The target was a pyridoxamine 5'-phosphate oxidase N-terminal domain-containing protein: MIPESHIDIFEKESFAHFATVMPDGTPQVTPVWVGHENGEYVLLNSAYGRRKVKNVQRDPKVGVSVVDPDDPYRYVSVRGEAELVDEGAREHIDELARRYLDVDEYPYHDEELGGRVIIRIPAENVVTSG

Starting antibody Fv, numbered sequentially along each chain: VH: QVQLQESGPGLVKPSETLSLTCTVSGFGLLLYGNHWVRQAPGKGLEWLGVIALDAKTKYNTPFTSRLTISVDTSKNQFSLKLSSVTAADTAVYYCARGERGGLRHWGQGTLVTVSS VL: EIVLTQSPDFQSVTPKEKVTITCRASQSLSYYLHWYQQKPDQSPKLLIKHISESLSGIPSRFSGSGSGTDFTLTINSLEAEDAATYYCQQSKKLPLTFGQGTKLEIK

Structure prediction before any mutation:
């Protein structure tokens, strides 16, 4: 579980650095928007056809590092195996858009060919600092 | 503290391309909305477009055929290109960063005059 | 596109008076309404976000209120330095849009 002492990092405008495994075994790390489900899961959002989703489809081993945007020495790191969840993915990206873009709905729904997908990561291997 | 600075030519000839760059100090260029806004002399503010996460863009409807917003993350810069300019494109051009609750940080603005 | 209409376009005011500027939206904005101050030859400055949320460094005499389609910026005891043009702006939907502006002059 994500500790109560650090859950706020997942509720503000924090950016997660999300690591996935490339076909050649090297890590790919990209910044993403981030949320949580009851502190039990880290929730990311992407679309089918994107590299990070293809990587997870092949190899679900992932890592996430989230640094507090207000304190660079305060962070949470999570390792686990991601699950791809279709149900609720549209509503989830709308929720993230409200936080990060300050708009009521994600503005690119009509422009994306792939469907939105939740990348759901159990908070089982959690490291905190700060 | 984040700071934004517009740069580029102040004079552009009609039918040519207006090109501006915003240099951003501070972390997280693509982690926020990076906006272009303009203001014609004596007029109000007009939003042009935004570039954000995954370098996705959205442009105001009148500009969709002429406007390109792009990013160079290695230089912490985002840019504006407006093609086929006319005198109606004469304005002060601002870059701005959106955070939760509006456009929090603005550059000082740069006047671009379209004149032959 | 969401249209924002401000009233008045212009107002000549005396220091210490209460000043009210209104913004009407063509559709409901929830809380996605923000106010800016722009002094001559300067960039706009964010005053109030999300209808009524204060920002660090903004004098407490500035306040915002409203809901739905009708919003108000209030300056409770005007200072001479408050002479500027004020804009409302919505972020509910792209494209972002601004009101046409309200210019305040000090007598």
């Amino acid at each position: 579980m994500i500790p109560e002492s650090h859950i706020d990092i997942f509720e503000k405008e924090s950016f997660a650095h999300f690591a996935t495994v490339m076909p050649d075994g090297t890590p790919q790390v990209t910044p993403v928007w981030v949320g949580h489900e009851n502190g039990e899961y880290v929730l990311l959002n992407s679309a089918y056809g994107r590299r990070k989703v293809k990587n997870v489809q092949r190899d679900p081993k992932v890592g996430v590092s989230v640094v507090d945007p207000d304190d660079p020495y305060r962070y949470v790191s999570v390792r686990g195996e991601a699950e791809l969840v279709d149900e609720g993915a549209r509503e989830h990206i709308d929720e993230l858009a409200r936080r990060y873009l300050d708009v009521d709905e994600y503005p690119y729904h009509d422009e994306e060919l792939g469907g939105r997908v939740i990348i759901r990561i159990p908070a089982e291997n959690v490291v905190t600092s700060g | 503290q984040v700071q934004l600075q517009e740069s580029g030519p102040g004079l552009v000839k009609p039918s040519e391309t207006l090109s501006l760059t915003c240099t951003v100090s501070g972390f997280g260029l693509l982690l926020y909305g990076n906006h272009w806004v303009r203001q014609a002399p004596g007029k109000g503010l007009e939003w042009l477009g935004v570039i954000a996460l995954d370098a996705k863009t959205k442009y105001n409807t009148p500009f969709t055929s002429r406007l390109t917003i792009s990013v160079d993350t290695s230089k912490n810069q985002f840019s504006l290109k407006l093609s086929s300019v006319t005198a109606a494109d004469t304005a002060v051009y601002y870059c701005a960063r959106g955070e939760r609750g509006g456009l929090r940080h603005w550059g000082q603005g740069t006047l671009v005059t379209v004149s032959s | 596109e969401i249209v924002l209409t401000q009233s008045p376009d212009f107002q000549s005011v005396t220091p210490k008076e209460k000043v009210t500027i209104t913004c009407r939206a063509s559709q409901s904005l929830s809380y996605y309404l923000h106010w800016y101050q722009q002094k001559p030859d300067q960039s706009p400055k964010l005053l109030i976000k999300h209808i009524s949320e204060s920002l660090s460094g903004i004098p407490s005499r500035f306040s915002g209120s409203g809901s739905g389609t009708d919003f108000t910026l209030t300056i409770n005891s005007l200072e001479a330095e408050d002479a500027a043009t004020y804009y409302c702006q919505q972020s509910k939907k792209l494209p972002l849009t601004f009101g046409q502006g309200t210019k305040l002059e000090i007598k």

All structures and effects described here were computed predictions, not measurements.

The first variant combined heavy p.Leu31His in CDR-H1 with light p.Tyr32Ser in CDR-L1 and was predicted to bind far more weakly than the starting template. The leucine had rested against target Phe15 and Pro31, and the tyrosine against target Asp102, Val103 and Asp104. Both replacements offered less nonpolar surface, but the variant could not be placed reliably, and neither could be blamed alone.

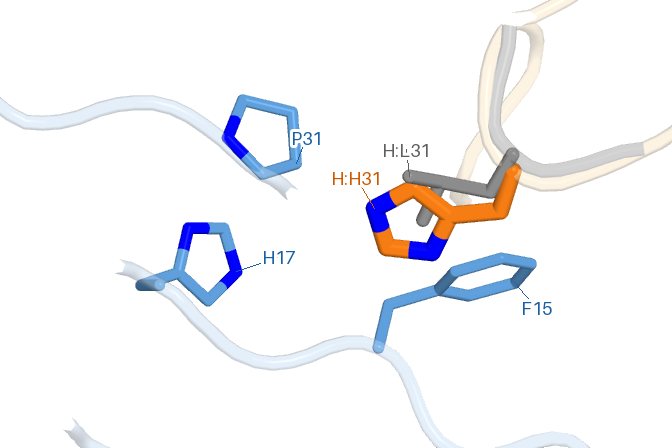
Heavy p.Leu31His is overlaid on the template's pose near target Phe15, His17 and Pro31, with the old side chain gray, the new one orange and target residues blue. In every panel, a dashed line is a polar contact in that particular model; the description keeps to bonds found in a majority of the models.

Heavy p.Gly101Lys, in CDR-H3, was predicted to diminish binding. The glycine backbone had hydrogen-bonded to target Asp102. Although lysine might have complemented that acid, the binding geometry became uncertain, suggesting that the loop needed glycine's small size or flexibility.

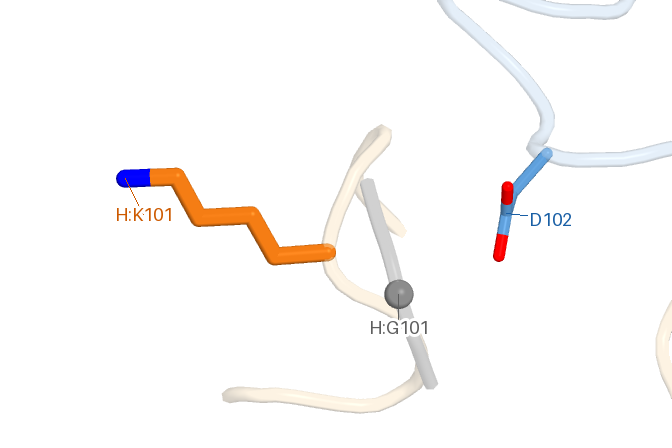
Heavy p.Gly101Lys is shown beside target Asp102.

For heavy p.Lys58Phe in CDR-H2 together with heavy p.Gly102His in CDR-H3, the predicted effect was strongly negative. The lysine had lain against target Tyr108 and formed a salt bridge with Glu111, while the glycine grazed target Asp102. No dependable complex emerged; losing the charge pair, crowding the loop or both could have been responsible.

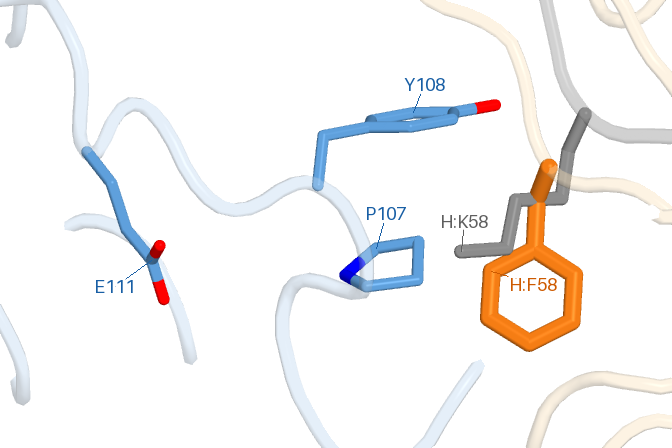
Heavy p.Lys58Phe is shown with target Pro107, Tyr108 and Glu111.

Light p.His50Arg in CDR-L2 and light p.Ser91Arg in CDR-L3 were jointly predicted to diminish binding sharply. Both original residues had hydrogen-bonded to target Asp102. The new contacts were unresolved, but two long arginines probably fitted poorly where shorter polar groups had surrounded the aspartate.

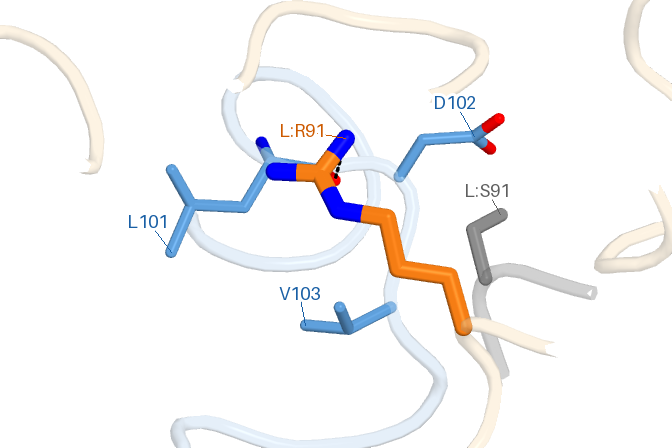
Light p.Ser91Arg is shown with target Leu101, Asp102 and Val103.

With heavy p.Thr57Gly in CDR-H2, the antibody was predicted to bind much more weakly. The threonine had only brushed target Tyr108 and Glu111, and the variant had no trustworthy placement, so contacts did not explain the loss. Glycine may have loosened the backbone between heavy Lys56 and Lys58, which both formed salt bridges.

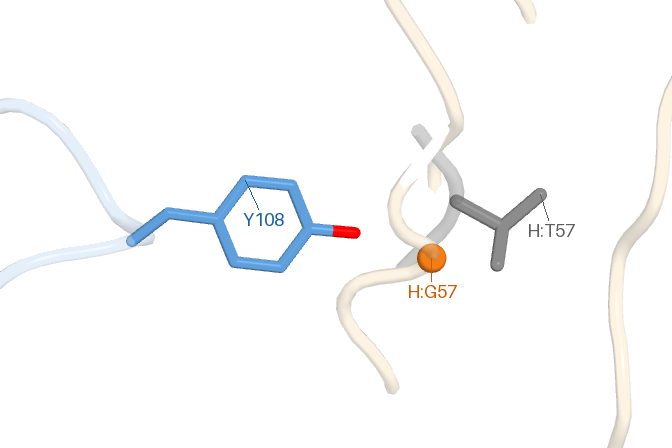
Heavy p.Thr57Gly is shown near target Tyr108.

Pairing heavy p.Gly101Arg with light p.Tyr31Trp in CDR-L1 had a large negative predicted effect. Target Asp102 had bonded to the glycine backbone but scarcely met the tyrosine. As with lysine at heavy 101, the complex became uncertain, consistent with poor tolerance of bulk there, although the tryptophan may also have contributed.

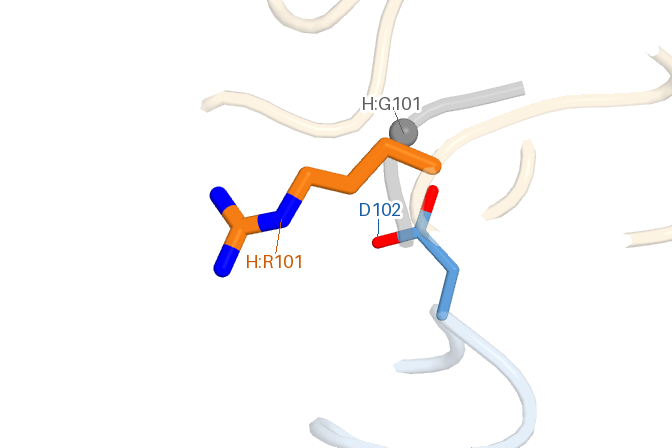
Heavy p.Gly101Arg is shown beside target Asp102.

Heavy p.Tyr32Gln, in CDR-H1, was predicted to boost binding. The tyrosine had leaned on target Phe15; glutamine kept that contact and added a hydrogen bond to target Glu13. Its flexible amide apparently suited a spot where an aromatic ring lay beside a carboxylate. This variant replaced the starting design as the template.

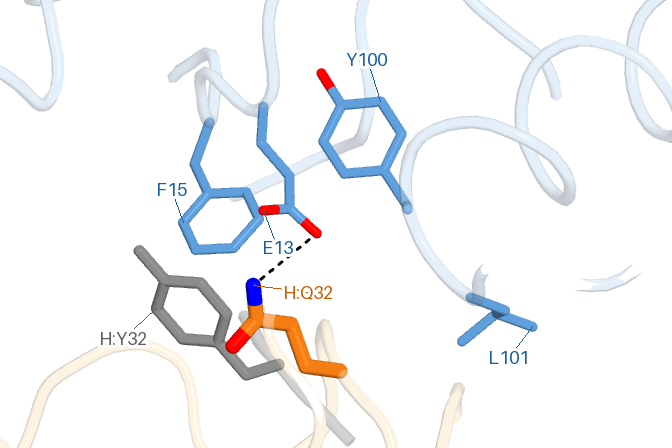
Heavy p.Tyr32Gln is shown with target Glu13, Phe15, Tyr100 and Leu101.

Light p.Tyr32Asp was predicted to bind far more weakly than the new template. The tyrosine had covered target Asp102, Val103 and Asp104, and no reliable arrangement was found without it. Aspartate probably sacrificed that packing while bringing a negative charge toward two acids.

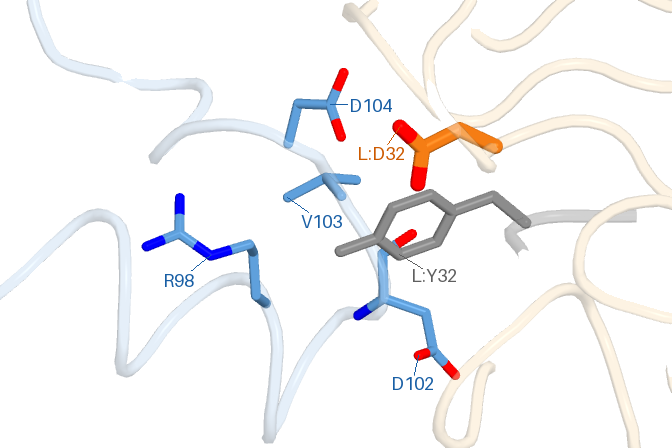
Light p.Tyr32Asp is shown with target Arg98, Asp102, Val103 and Asp104.

The CDR-H2 mutations heavy p.Leu53His and p.Ala55Gly together were predicted to diminish binding greatly. Leucine had nestled against target Trp33 and Tyr106, whereas histidine made no lasting contact; heavy position 55 made none before or after. Elsewhere, heavy Ala52 gained contact with target Tyr108, heavy Lys58 gained a salt bridge to target Asp110, and heavy Arg100 no longer sat near the like charge of target Arg99. Lost hydrophobic packing, perhaps with a looser loop, seemed to outweigh these gains.

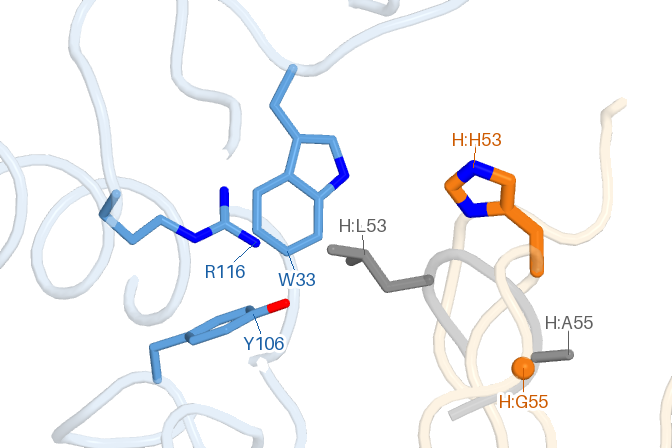
Heavy p.Leu53His and p.Ala55Gly are shown with target Trp33, Tyr106 and Arg116.

For light p.Ser91Gly, the predicted effect was strongly negative. Serine had hydrogen-bonded to both the backbone and side chain of target Asp102, while the glycine variant could not be positioned with confidence. Together with the earlier arginine variant, this suggested a need for a small hydroxyl-bearing side chain.

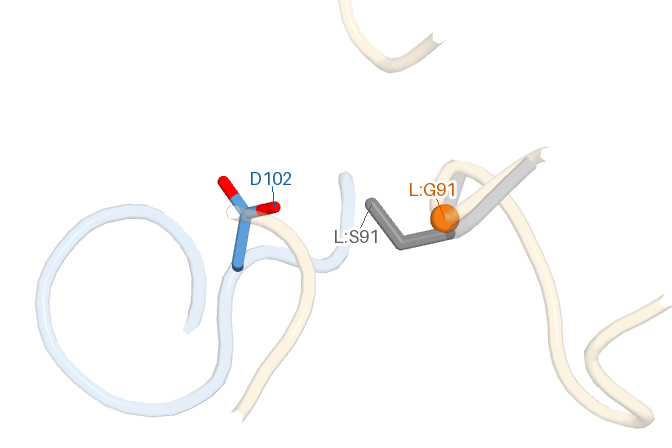
Light p.Ser91Gly is overlaid on the template's pose beside target Asp102.

A variant carrying heavy p.Gly101Tyr and p.Gly102Ser was predicted to bind much more weakly. In this template, heavy Gly102 supplied the backbone hydrogen bond to target Asp102, which heavy Gly101 only skimmed. The new geometry was uncertain, but a side chain at either position may have hindered that close approach.

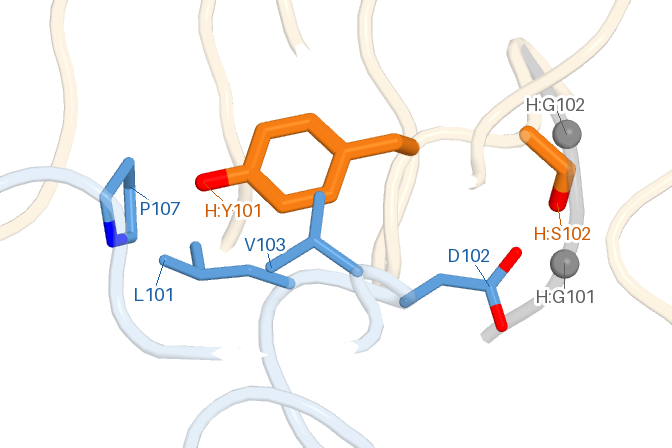
Heavy p.Gly101Tyr and p.Gly102Ser are overlaid on the template's pose near target Leu101, Asp102, Val103 and Pro107.

Light p.Lys92Ile, in CDR-L3, was predicted to diminish binding severely. Isoleucine preserved both the packing and the backbone-to-backbone hydrogen bond with target Asp104, so the contacts left the result unexplained. Lysine may have provided longer-range attraction to this acidic surface.

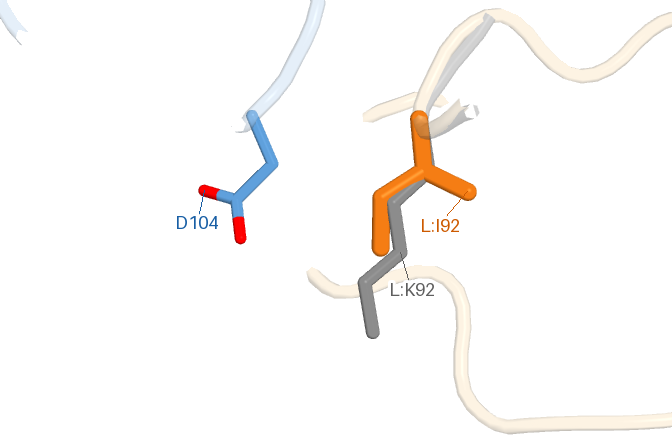
Light p.Lys92Ile is shown beside target Asp104.

Heavy p.Glu99Arg in CDR-H3, combined with light p.Tyr32Asn, had a strongly negative predicted effect. The glutamate had made only marginal contact with target Glu13, whereas the tyrosine had spanned target Asp102 through Asp104. No clear binding mode emerged. Losing the ring was a plausible cause, as with serine and aspartate there, but the arginine's share was unknown.

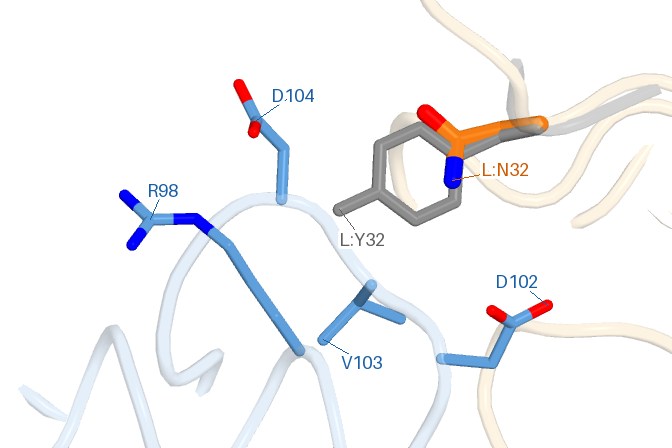
Light p.Tyr32Asn is overlaid on the template's pose near target Arg98, Asp102, Val103 and Asp104.

With light p.Tyr31Lys in CDR-L1 and light p.Leu96Trp in CDR-L3, the antibody was predicted to bind more tightly. Neither original residue had engaged the target consistently, nor did the lysine, but the larger tryptophan reached target Val103. Heavy Leu53 also gained contact with target Tyr108, while heavy Arg100 formed a salt bridge with target Asp70 and lost its proximity to target Arg99. Fuller packing and better charge matching may both have helped, though the mutations were not tested separately. Both entered the template.

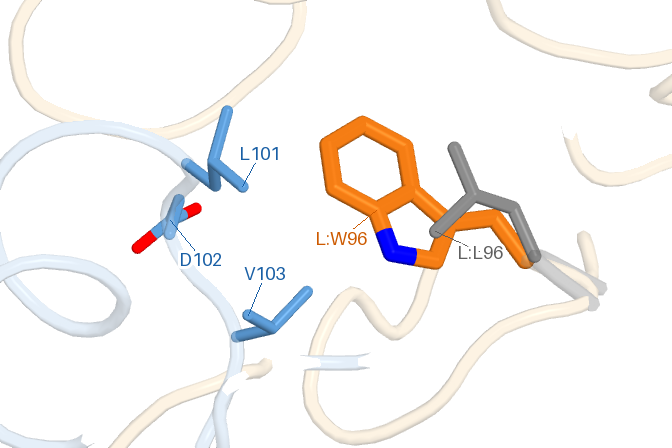
Light p.Leu96Trp is shown with target Leu101, Asp102 and Val103.

The best design carried heavy p.Tyr32Gln, light p.Tyr31Lys and light p.Leu96Trp. It was predicted to bind far more tightly than the starting antibody, with moderate confidence in its interface.

Final sequence: VH: QVQLQESGPGLVKPSETLSLTCTVSGFGLLLQGNHWVRQAPGKGLEWLGVIALDAKTKYNTPFTSRLTISVDTSKNQFSLKLSSVTAADTAVYYCARGERGGLRHWGQGTLVTVSS VL: EIVLTQSPDFQSVTPKEKVTITCRASQSLSKYLHWYQQKPDQSPKLLIKHISESLSGIPSRFSGSGSGTDFTLTINSLEAEDAATYYCQQSKKLPWTFGQGTKLEIK

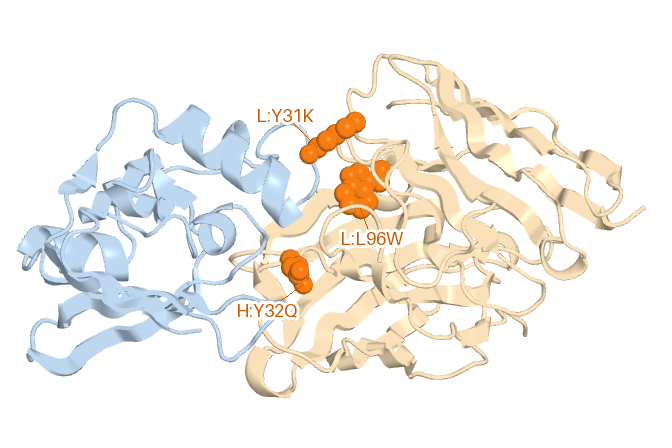
The final complex is shown with the target pale blue, the antibody pale orange and the mutated side chains as orange spheres.

Overall, the predictions favored a close fit around target Asp102 through Asp104: compact hydrogen-bonding groups at light His34, His50 and Ser91, aromatic rings at light Tyr32 and probably Trp96, a positive side chain at light Lys92, and glycines at heavy 101 and 102. Target Phe15, Pro31, Trp33 and Tyr106 suited hydrophobic partners at heavy Leu31 and Leu53, while target Glu13 suited an amide at heavy Gln32. Heavy Asp54, Lys56, Lys58 and Arg100 supplied opposite charges for target Arg50, Glu112, Glu111 and Asp70, respectively. The predictions argued against crowding target Asp102 with long side chains, even positive ones, replacing the packing leucines or light Tyr32 with more polar residues, removing interface lysines, or introducing glycine at heavy 57 or light 91.